# Interface edits in a minibinder against a Mesorhizobium DUF3883 domain-containing protein

Target sequence: MDRDQKVGARGEEIVYRAELERVRLLGHGEPEKHVIWVSRTHPGADHDIRSIDKEGKPLWLEVKSTMGVDGRFEWPQREFEKALRERDQYILWRVYEAHTTHPIAKPFANPAGLLERCMLRVD

Starting minibinder, 63 residues: MKIAIYNKNGTLLVELDDVDPNDVQIIPSKDDPKILFIYFSDGSVQQVDLDDPEYTLAIWKED

Here is the predicted structure of the unmutated complex.
């Protein structure tokens, strides 16, 4: 597996595990029933991870890992169209330093809306 | 206030400067004892990979 695939998979695992613990802290003793790593079993899916917010509403998480400094990422059509449909329930997670022992993941809700306001850059 | 996490051997893994203890939560992963998560109030999360499940958490105020 090449370096880019490993960094991407690690970024998805970081977000997945962090969401398990967050959902557990919300009071769900079996968080794996609500946090599903969809992209591992369905690589053609329009999101990477399904989760829930504090009210139990579904969240659709897309994970973009970067080793670069400029924050650019690719947004395949299927994922972009999902973001347009789900808006505030679609979360772009950007994972920085994913190759290190101390990566940091930052969430951007409604990234389609952020793009419309020129607050994100997509290649 | 500062928060630092050291591994079993005393190596600094992460140091957070100028943090309010009420704005961070440090949560061990239940599924992997070698993983700590730090949740920030802005929704960000930092993962800290441990080489051993044992770690030292240091919290202090610099005057």
């Amino acid at each position: 597996m090449d370096r880019d695939q490993k960094v991407g998979a690690r970024g998805e695992e970081i977000v997945y595990r962090a969401e398990l613990e967050r959902v557990r802290l919300l009071g769900h003793g079996e968080p794996e029933k609500h946090v599903i790593w969809v992209s591992r079993t369905h690589p053609g899916a329009d999101h990477d991870i399904r989760s829930i917010d504090k009210e139990g509403k579904p969240l659709w998480l897309e994970v973009k890992s970067t080793m670069g400094v400029d924050g650019r990422f690719e947004w395949p059509q299927r994922e972009f169209e999902k973001a347009l449909r789900e808006r505030d329930q679609y979360i772009l997670w950007r994972v920085y330093e994913a190759h290190t022992t101390h990566p940091i993941a930052k969430p951007f809700a409604n990234p389609a809306g952020l793009l419309e306001r020129c607050m994100l850059r997509v290649d | 206030m500062k928060i630092a996490i050291y591994n079993k051997n005393g190596t600094l893994l992460v140091e957070l400067d100028d943090v309010d203890p009420n704005d961070v939560q440090i949560i061990p992963s239940k599924d992997d004892p070698k993983i700590l998560f730090i949740y920030f109030s802005d929704g960000s999360v930092q993962q800290v990979d441990l080489d051993d499940p044992e770690y030292t958490l240091a919290i202090w105020k610099e005057d």

The site on the DUF3883 domain-containing protein combined a helical surface from R10 to L25, a loop from T100 to P103, and strand residues W93 and I104 to P107. Strand 5 of the starting binder paired with the target backbone at T101, P103 and A105, while strands 3 and 4 and the loop between them faced the helical surface.

All structures and changes in binding were computational predictions, and none was confirmed by measurement. Each variant was built on and compared with the best design so far, termed the template.

## L13A+D32N+V48T

With L13A+D32N+V48T in place, the target was predicted to be engaged about as well as by the starting template, which was retained. Binder L13 (strand 2), D32 (a loop) and V48 (strand 5) had only grazed target H102, R17 and T101, respectively. Their marginal roles may explain the tolerance, although the variant could not be placed reliably on the target.

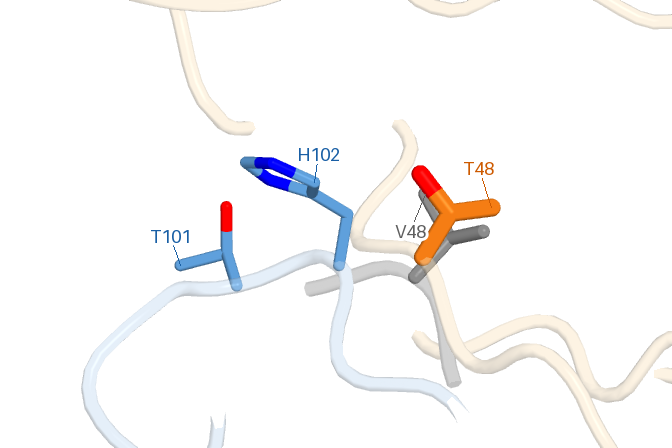
Binder edit V48T beside target T101 and H102, with the old side chain in gray, the new one in orange and target residues in blue. Each close-up shows one of several predicted models, with close polar atoms joined by dashes; some don't hold up in repeat predictions, and the text doesn't count them.

## F37T

Relative to the template, F37T gave weaker predicted binding. Binder F37, on strand 4, had rested against target R17, A18 and E21. The variant's pose was uncertain, but a small, polar threonine probably could not cover this stretch of helix as the aromatic ring had.

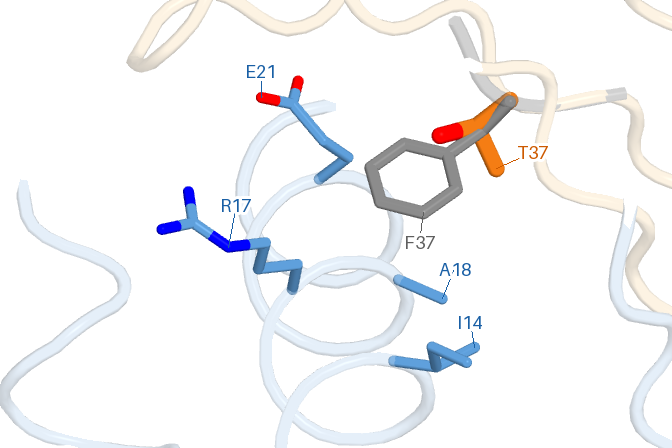
Binder edit F37T with target I14, R17, A18 and E21.

## D49H

The computed effect of D49H on binding was a reduction. On strand 5, binder D49 had formed a salt bridge with target R10 and lain against T101, to which it was also hydrogen-bonded backbone to backbone. No dependable pose emerged, but a mostly neutral histidine would be expected to forfeit the charge pairing.

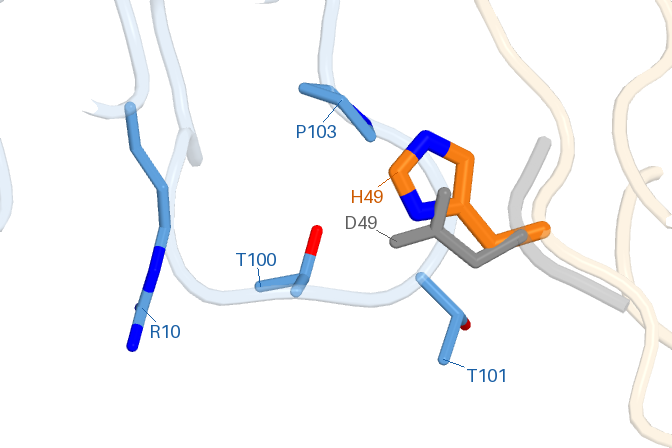
Binder edit D49H with target R10, T100, T101 and P103.

## D49I

For D49I, the predicted direction of binding was downward. Isoleucine offered nonpolar surface for target T101 but no charge to complement R10, and its actual contacts could not be assigned. Together, the two replacements suggested that the carboxylate of binder D49 mattered.

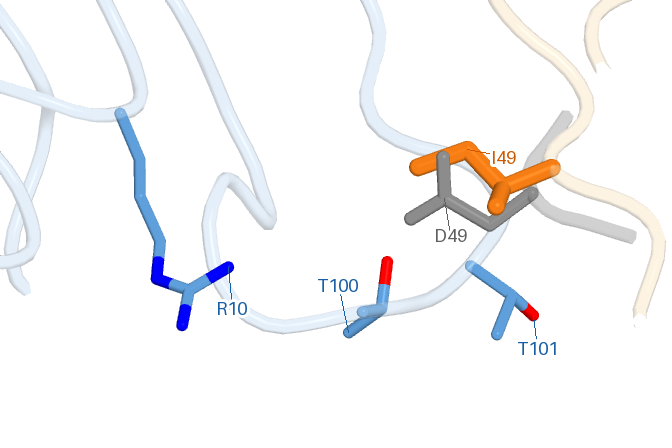
Binder edit D49I with target R10, T100 and T101.

## Q47S

With Q47S in place, the modelled binder engaged the target far better, and this variant became the template. Binder Q47, on strand 5, had leaned on target I14 and P103, whereas serine kept only the backbone hydrogen bond with P103. Elsewhere, binder I27 gained contact with target E21, and binder V45 lost contact with target A18. These changes did not readily explain so large a gain; the smaller side chain may have eased the fit.

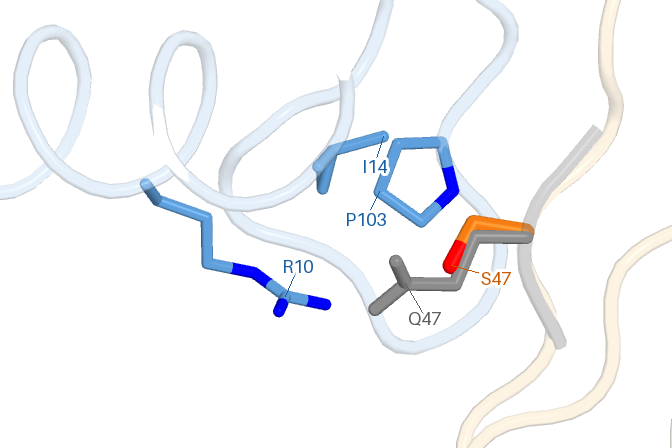
Binder edit Q47S with target R10, I14 and P103.

## I27Y

Against the template, I27Y was predicted to bind far more weakly. Binder I27, on strand 3, had touched target E21 and L25, but tyrosine reached only L25. Binder Y39 also lost its packing against target A18, and binder Q46 its hydrogen bond to the target P103 backbone, suggesting that the bulky ring disturbed the wider interface.

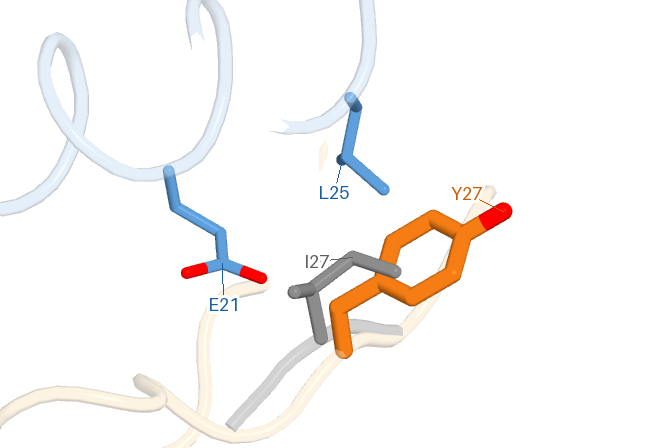
Binder edit I27Y with target E21 and L25.

## L13I+Y39F+S47R

The predicted effect of L13I+Y39F+S47R was an improvement, and all three edits were carried forward. Binder I13 met target T101, where leucine had lacked a steady partner. On strand 4, binder F39 gave up tyrosine's hydrogen bond to the target A18 backbone, but extended its packing from A18 to E21, R22 and L25.

Binder R47 kept the backbone bond with target P103, lay along I14 and P103, and formed a salt bridge with E13, despite the nearby positive charges of R10 and R17. Binder V14, I35 and V45 gained contacts with target H102, R17 and A18, respectively. This variant alone could not apportion credit among the edits.

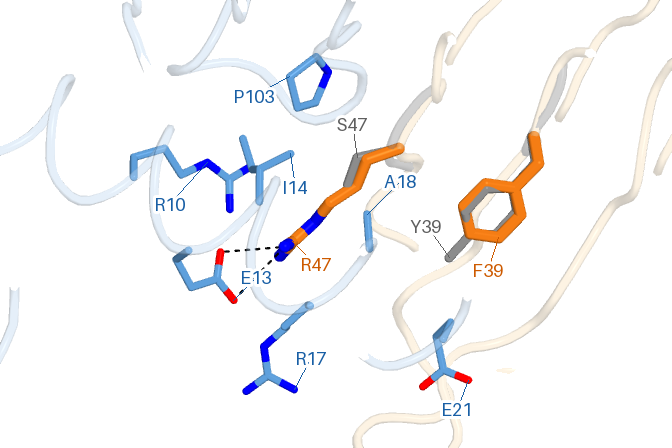
Binder edits S47R and Y39F with target R10, E13, I14, R17, A18, E21 and P103.

## V14H

V14H moved predicted binding downward. At this strand 2 position, histidine contacted target H102 as valine had. Binder D31 gained a salt bridge with target R17, but binder I13, I35 and Q46 lost their respective interactions with target T101, R17 and P103. The larger, more polar ring may have shifted the binder on the site.

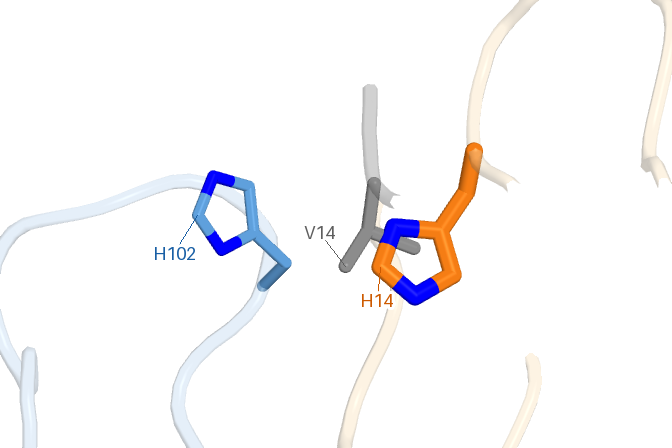
Binder edit V14H with target H102.

## R47S

With R47S in place, predicted engagement was worse than for the template. Serine preserved the backbone bond with target P103 but lost the E13 salt bridge and the packing against I14 and P103. Binder I35 and F39 also parted from target R17 and L25, respectively. This reversion isolated the arginine and implied that its interactions outweighed any repulsion from target R10 and R17.

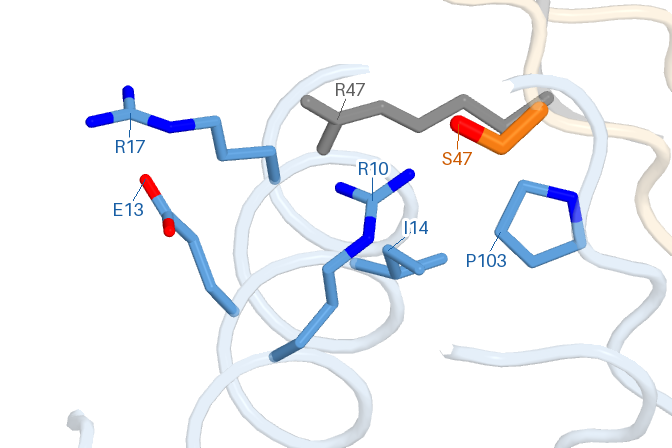
Binder edit R47S with target R10, E13, I14, R17 and P103.

## Q46I+R47A+V48I

Compared with the template, Q46I+R47A+V48I was far weaker in computed binding. On strand 5, binder I46 still met target I104 but could not reproduce glutamine's hydrogen bonds to the H102 and P103 backbone. Binder A47 retained contact with target I14 and the P103 backbone but lost the E13 salt bridge, while binder I48 only skimmed target T101 and H102. The lost polar interactions were a plausible cause, although no edit was isolated.

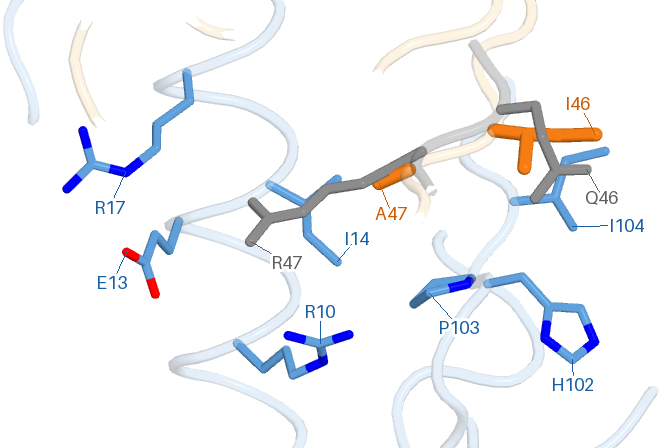
Binder edits R47A and Q46I with target R10, E13, I14, R17, H102, P103 and I104.

## K30Y+Q46T+R47Q

The modelled effect of K30Y+Q46T+R47Q on binding was a large reduction. In the binder loop, Y30 kept lysine's backbone hydrogen bond to target E21 and its contact with R24. The shorter binder T46 merely brushed target H102, P103 and I104, and binder Q47 preserved arginine's packing without the salt bridge to target E13. The contacts pointed to positions 46 and 47, without excluding a cost from K30Y.

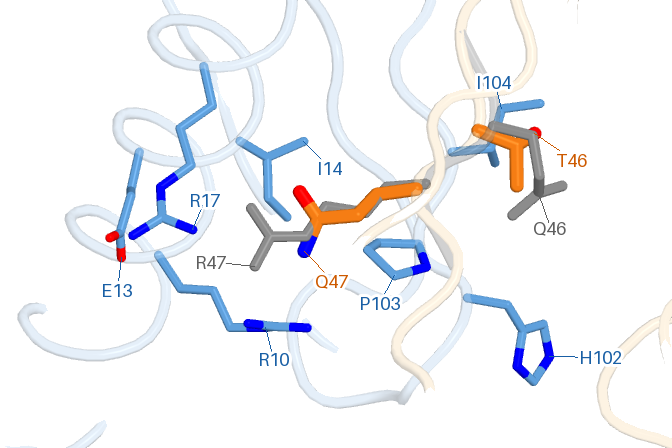
Binder edits R47Q and Q46T with target R10, E13, I14, R17, H102, P103 and I104.

## V14I

V14I produced no clear shift in predicted binding, and the template stood. Isoleucine sat against target H102 as valine had, although binder I13 lost contact with target T101. The position appeared to accommodate another branched aliphatic residue more readily than histidine.

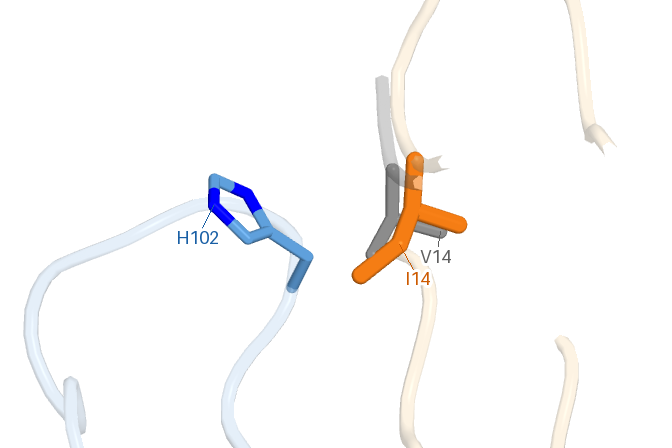
Binder edit V14I with target H102.

## I27V+K30R+F37Y

With I27V+K30R+F37Y in place, the target was predicted to be engaged far worse. Binder V27 still reached target L25. Binder R30 kept lysine's contacts but brought its positive charge near target R24, which gained a salt bridge with binder D31. On strand 4, Y37 lost phenylalanine's contact with target R17, and binder F39 separated from target A18. Poorer helix packing or charge repulsion could have contributed, but their effects were not separable.

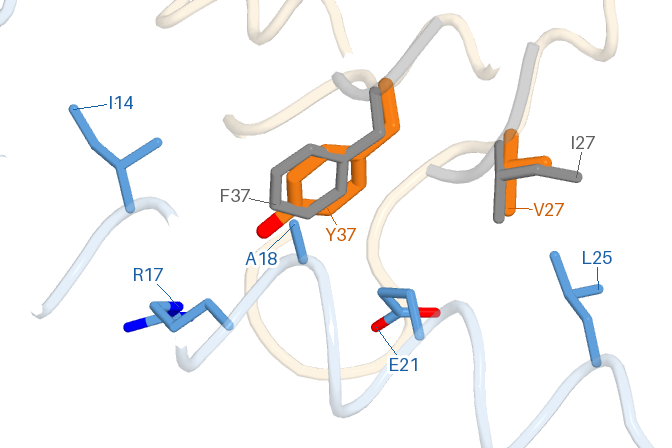
Binder edits F37Y and I27V with target I14, R17, A18, E21 and L25.

## V45R

Relative to the template, V45R gave far weaker predicted binding. Binder V45, on strand 5, had nestled against target A18 and W93 while pairing with the A105 backbone. The variant could not be positioned with confidence, but a long, charged arginine was probably ill suited to this compact, nonpolar spot.

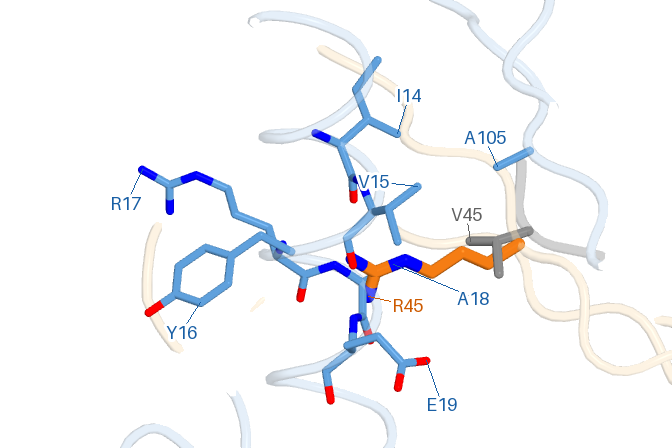
Binder edit V45R, laid onto the template's pose, with target I14 to E19 and A105.

## I59Y

The computed effect of I59Y on binding was an improvement, and the variant became the template. Neither isoleucine nor tyrosine at this strand 6 position made a persistent contact with the target, so the contacts did not explain the gain. An indirect effect through the binder's own fold was possible.

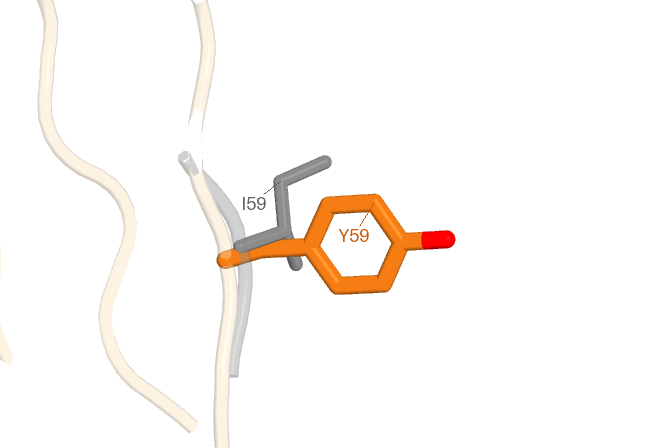
Binder edit I59Y, with no target residue close enough to be drawn.

## V48Y

For V48Y, the predicted direction of binding was steeply downward. Binder V48 had scarcely reached target T101, whereas tyrosine pressed against H102, and binder S44 gained contact with target K106. However, binder I13, V14 and I35 lost their respective contacts with target T101, H102 and R17. The ring may have displaced strand 2 from the target loop.

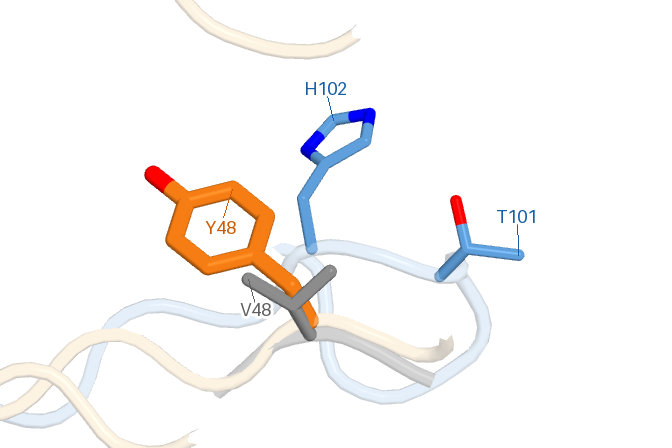
Binder edit V48Y with target T101 and H102.

## Q46L

With Q46L in place, modelled engagement was far worse than for the template. Binder Q46 had hydrogen-bonded to the backbone of target H102 and P103 and rested on I104. Leucine is similar in size but has no side-chain amide. Although its pose was unresolved, this single edit supported a need for those hydrogen bonds, as the variants containing Q46I and Q46T had suggested.

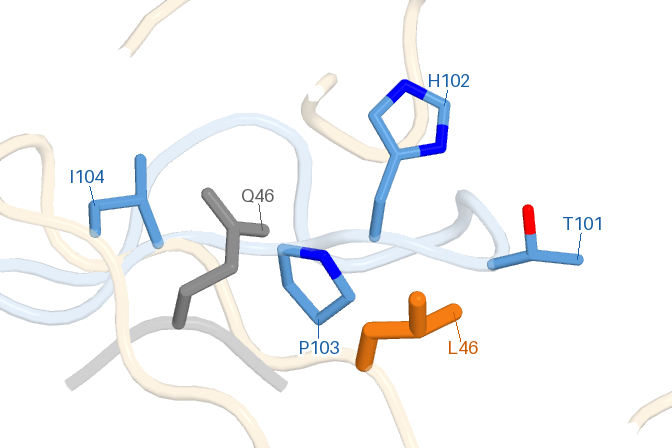
Binder edit Q46L, laid onto the template's pose, with target T101, H102, P103 and I104.

## R47Y

Against the template, R47Y was predicted to bind far more weakly. Tyrosine maintained the packing against target I14 and P103 and the backbone bond, but the E13 salt bridge disappeared, as did the contact between binder I13 and target T101. Since serine had outperformed glutamine but trailed arginine, a large side chain here seemed worthwhile only when it also paired with target E13.

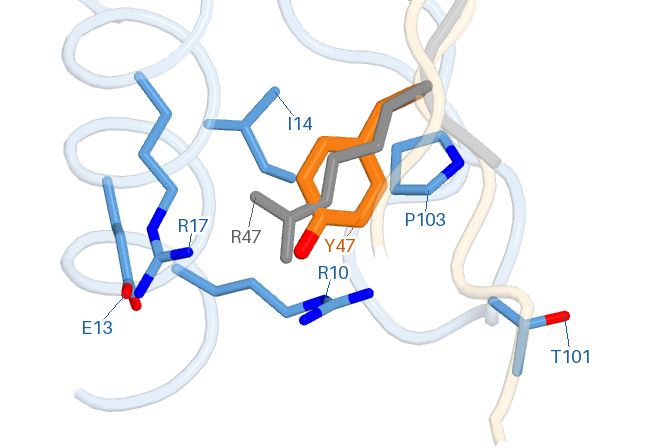
Binder edit R47Y with target R10, E13, I14, R17, T101 and P103.

## Final design: L13I+Y39F+Q47R+I59Y

The best design was predicted to bind far better than the starting minibinder, and its interface was modelled with confidence. Position 47 had reached arginine by way of serine.

Final sequence: MKIAIYNKNGTLIVELDDVDPNDVQIIPSKDDPKILFIFFSDGSVQRVDLDDPEYTLAYWKED

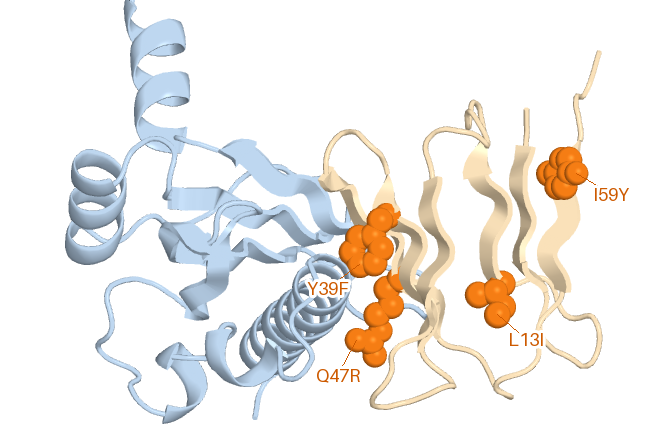
The final complex, with the target in pale blue, the binder in pale orange and side chains that differ from the start as orange spheres.

## What the predictions favored

The predictions favored a binder whose strand 5 paired with the target backbone at T101, P103 and A105. Along that strand, they preferred a compact, nonpolar V45 against target W93, the amide of Q46 against the target loop backbone, a positive R47 opposite target E13, and a negative D49 opposite target R10.

The target helix was best covered by nonpolar binder residues I27, I35, F37 and F39, and the target loop by binder I13 and either valine or isoleucine at position 14. The individual benefits of F39 and I13 were not established, and binder Y59 helped without a steady target contact.

The changes to avoid in the binder, according to the predictions, were removing the charge at 49 or the amide at 46, replacing the ring at 37 with threonine, placing arginine at 45 or histidine at 14, and introducing a bulky tyrosine at 27, 47 or 48.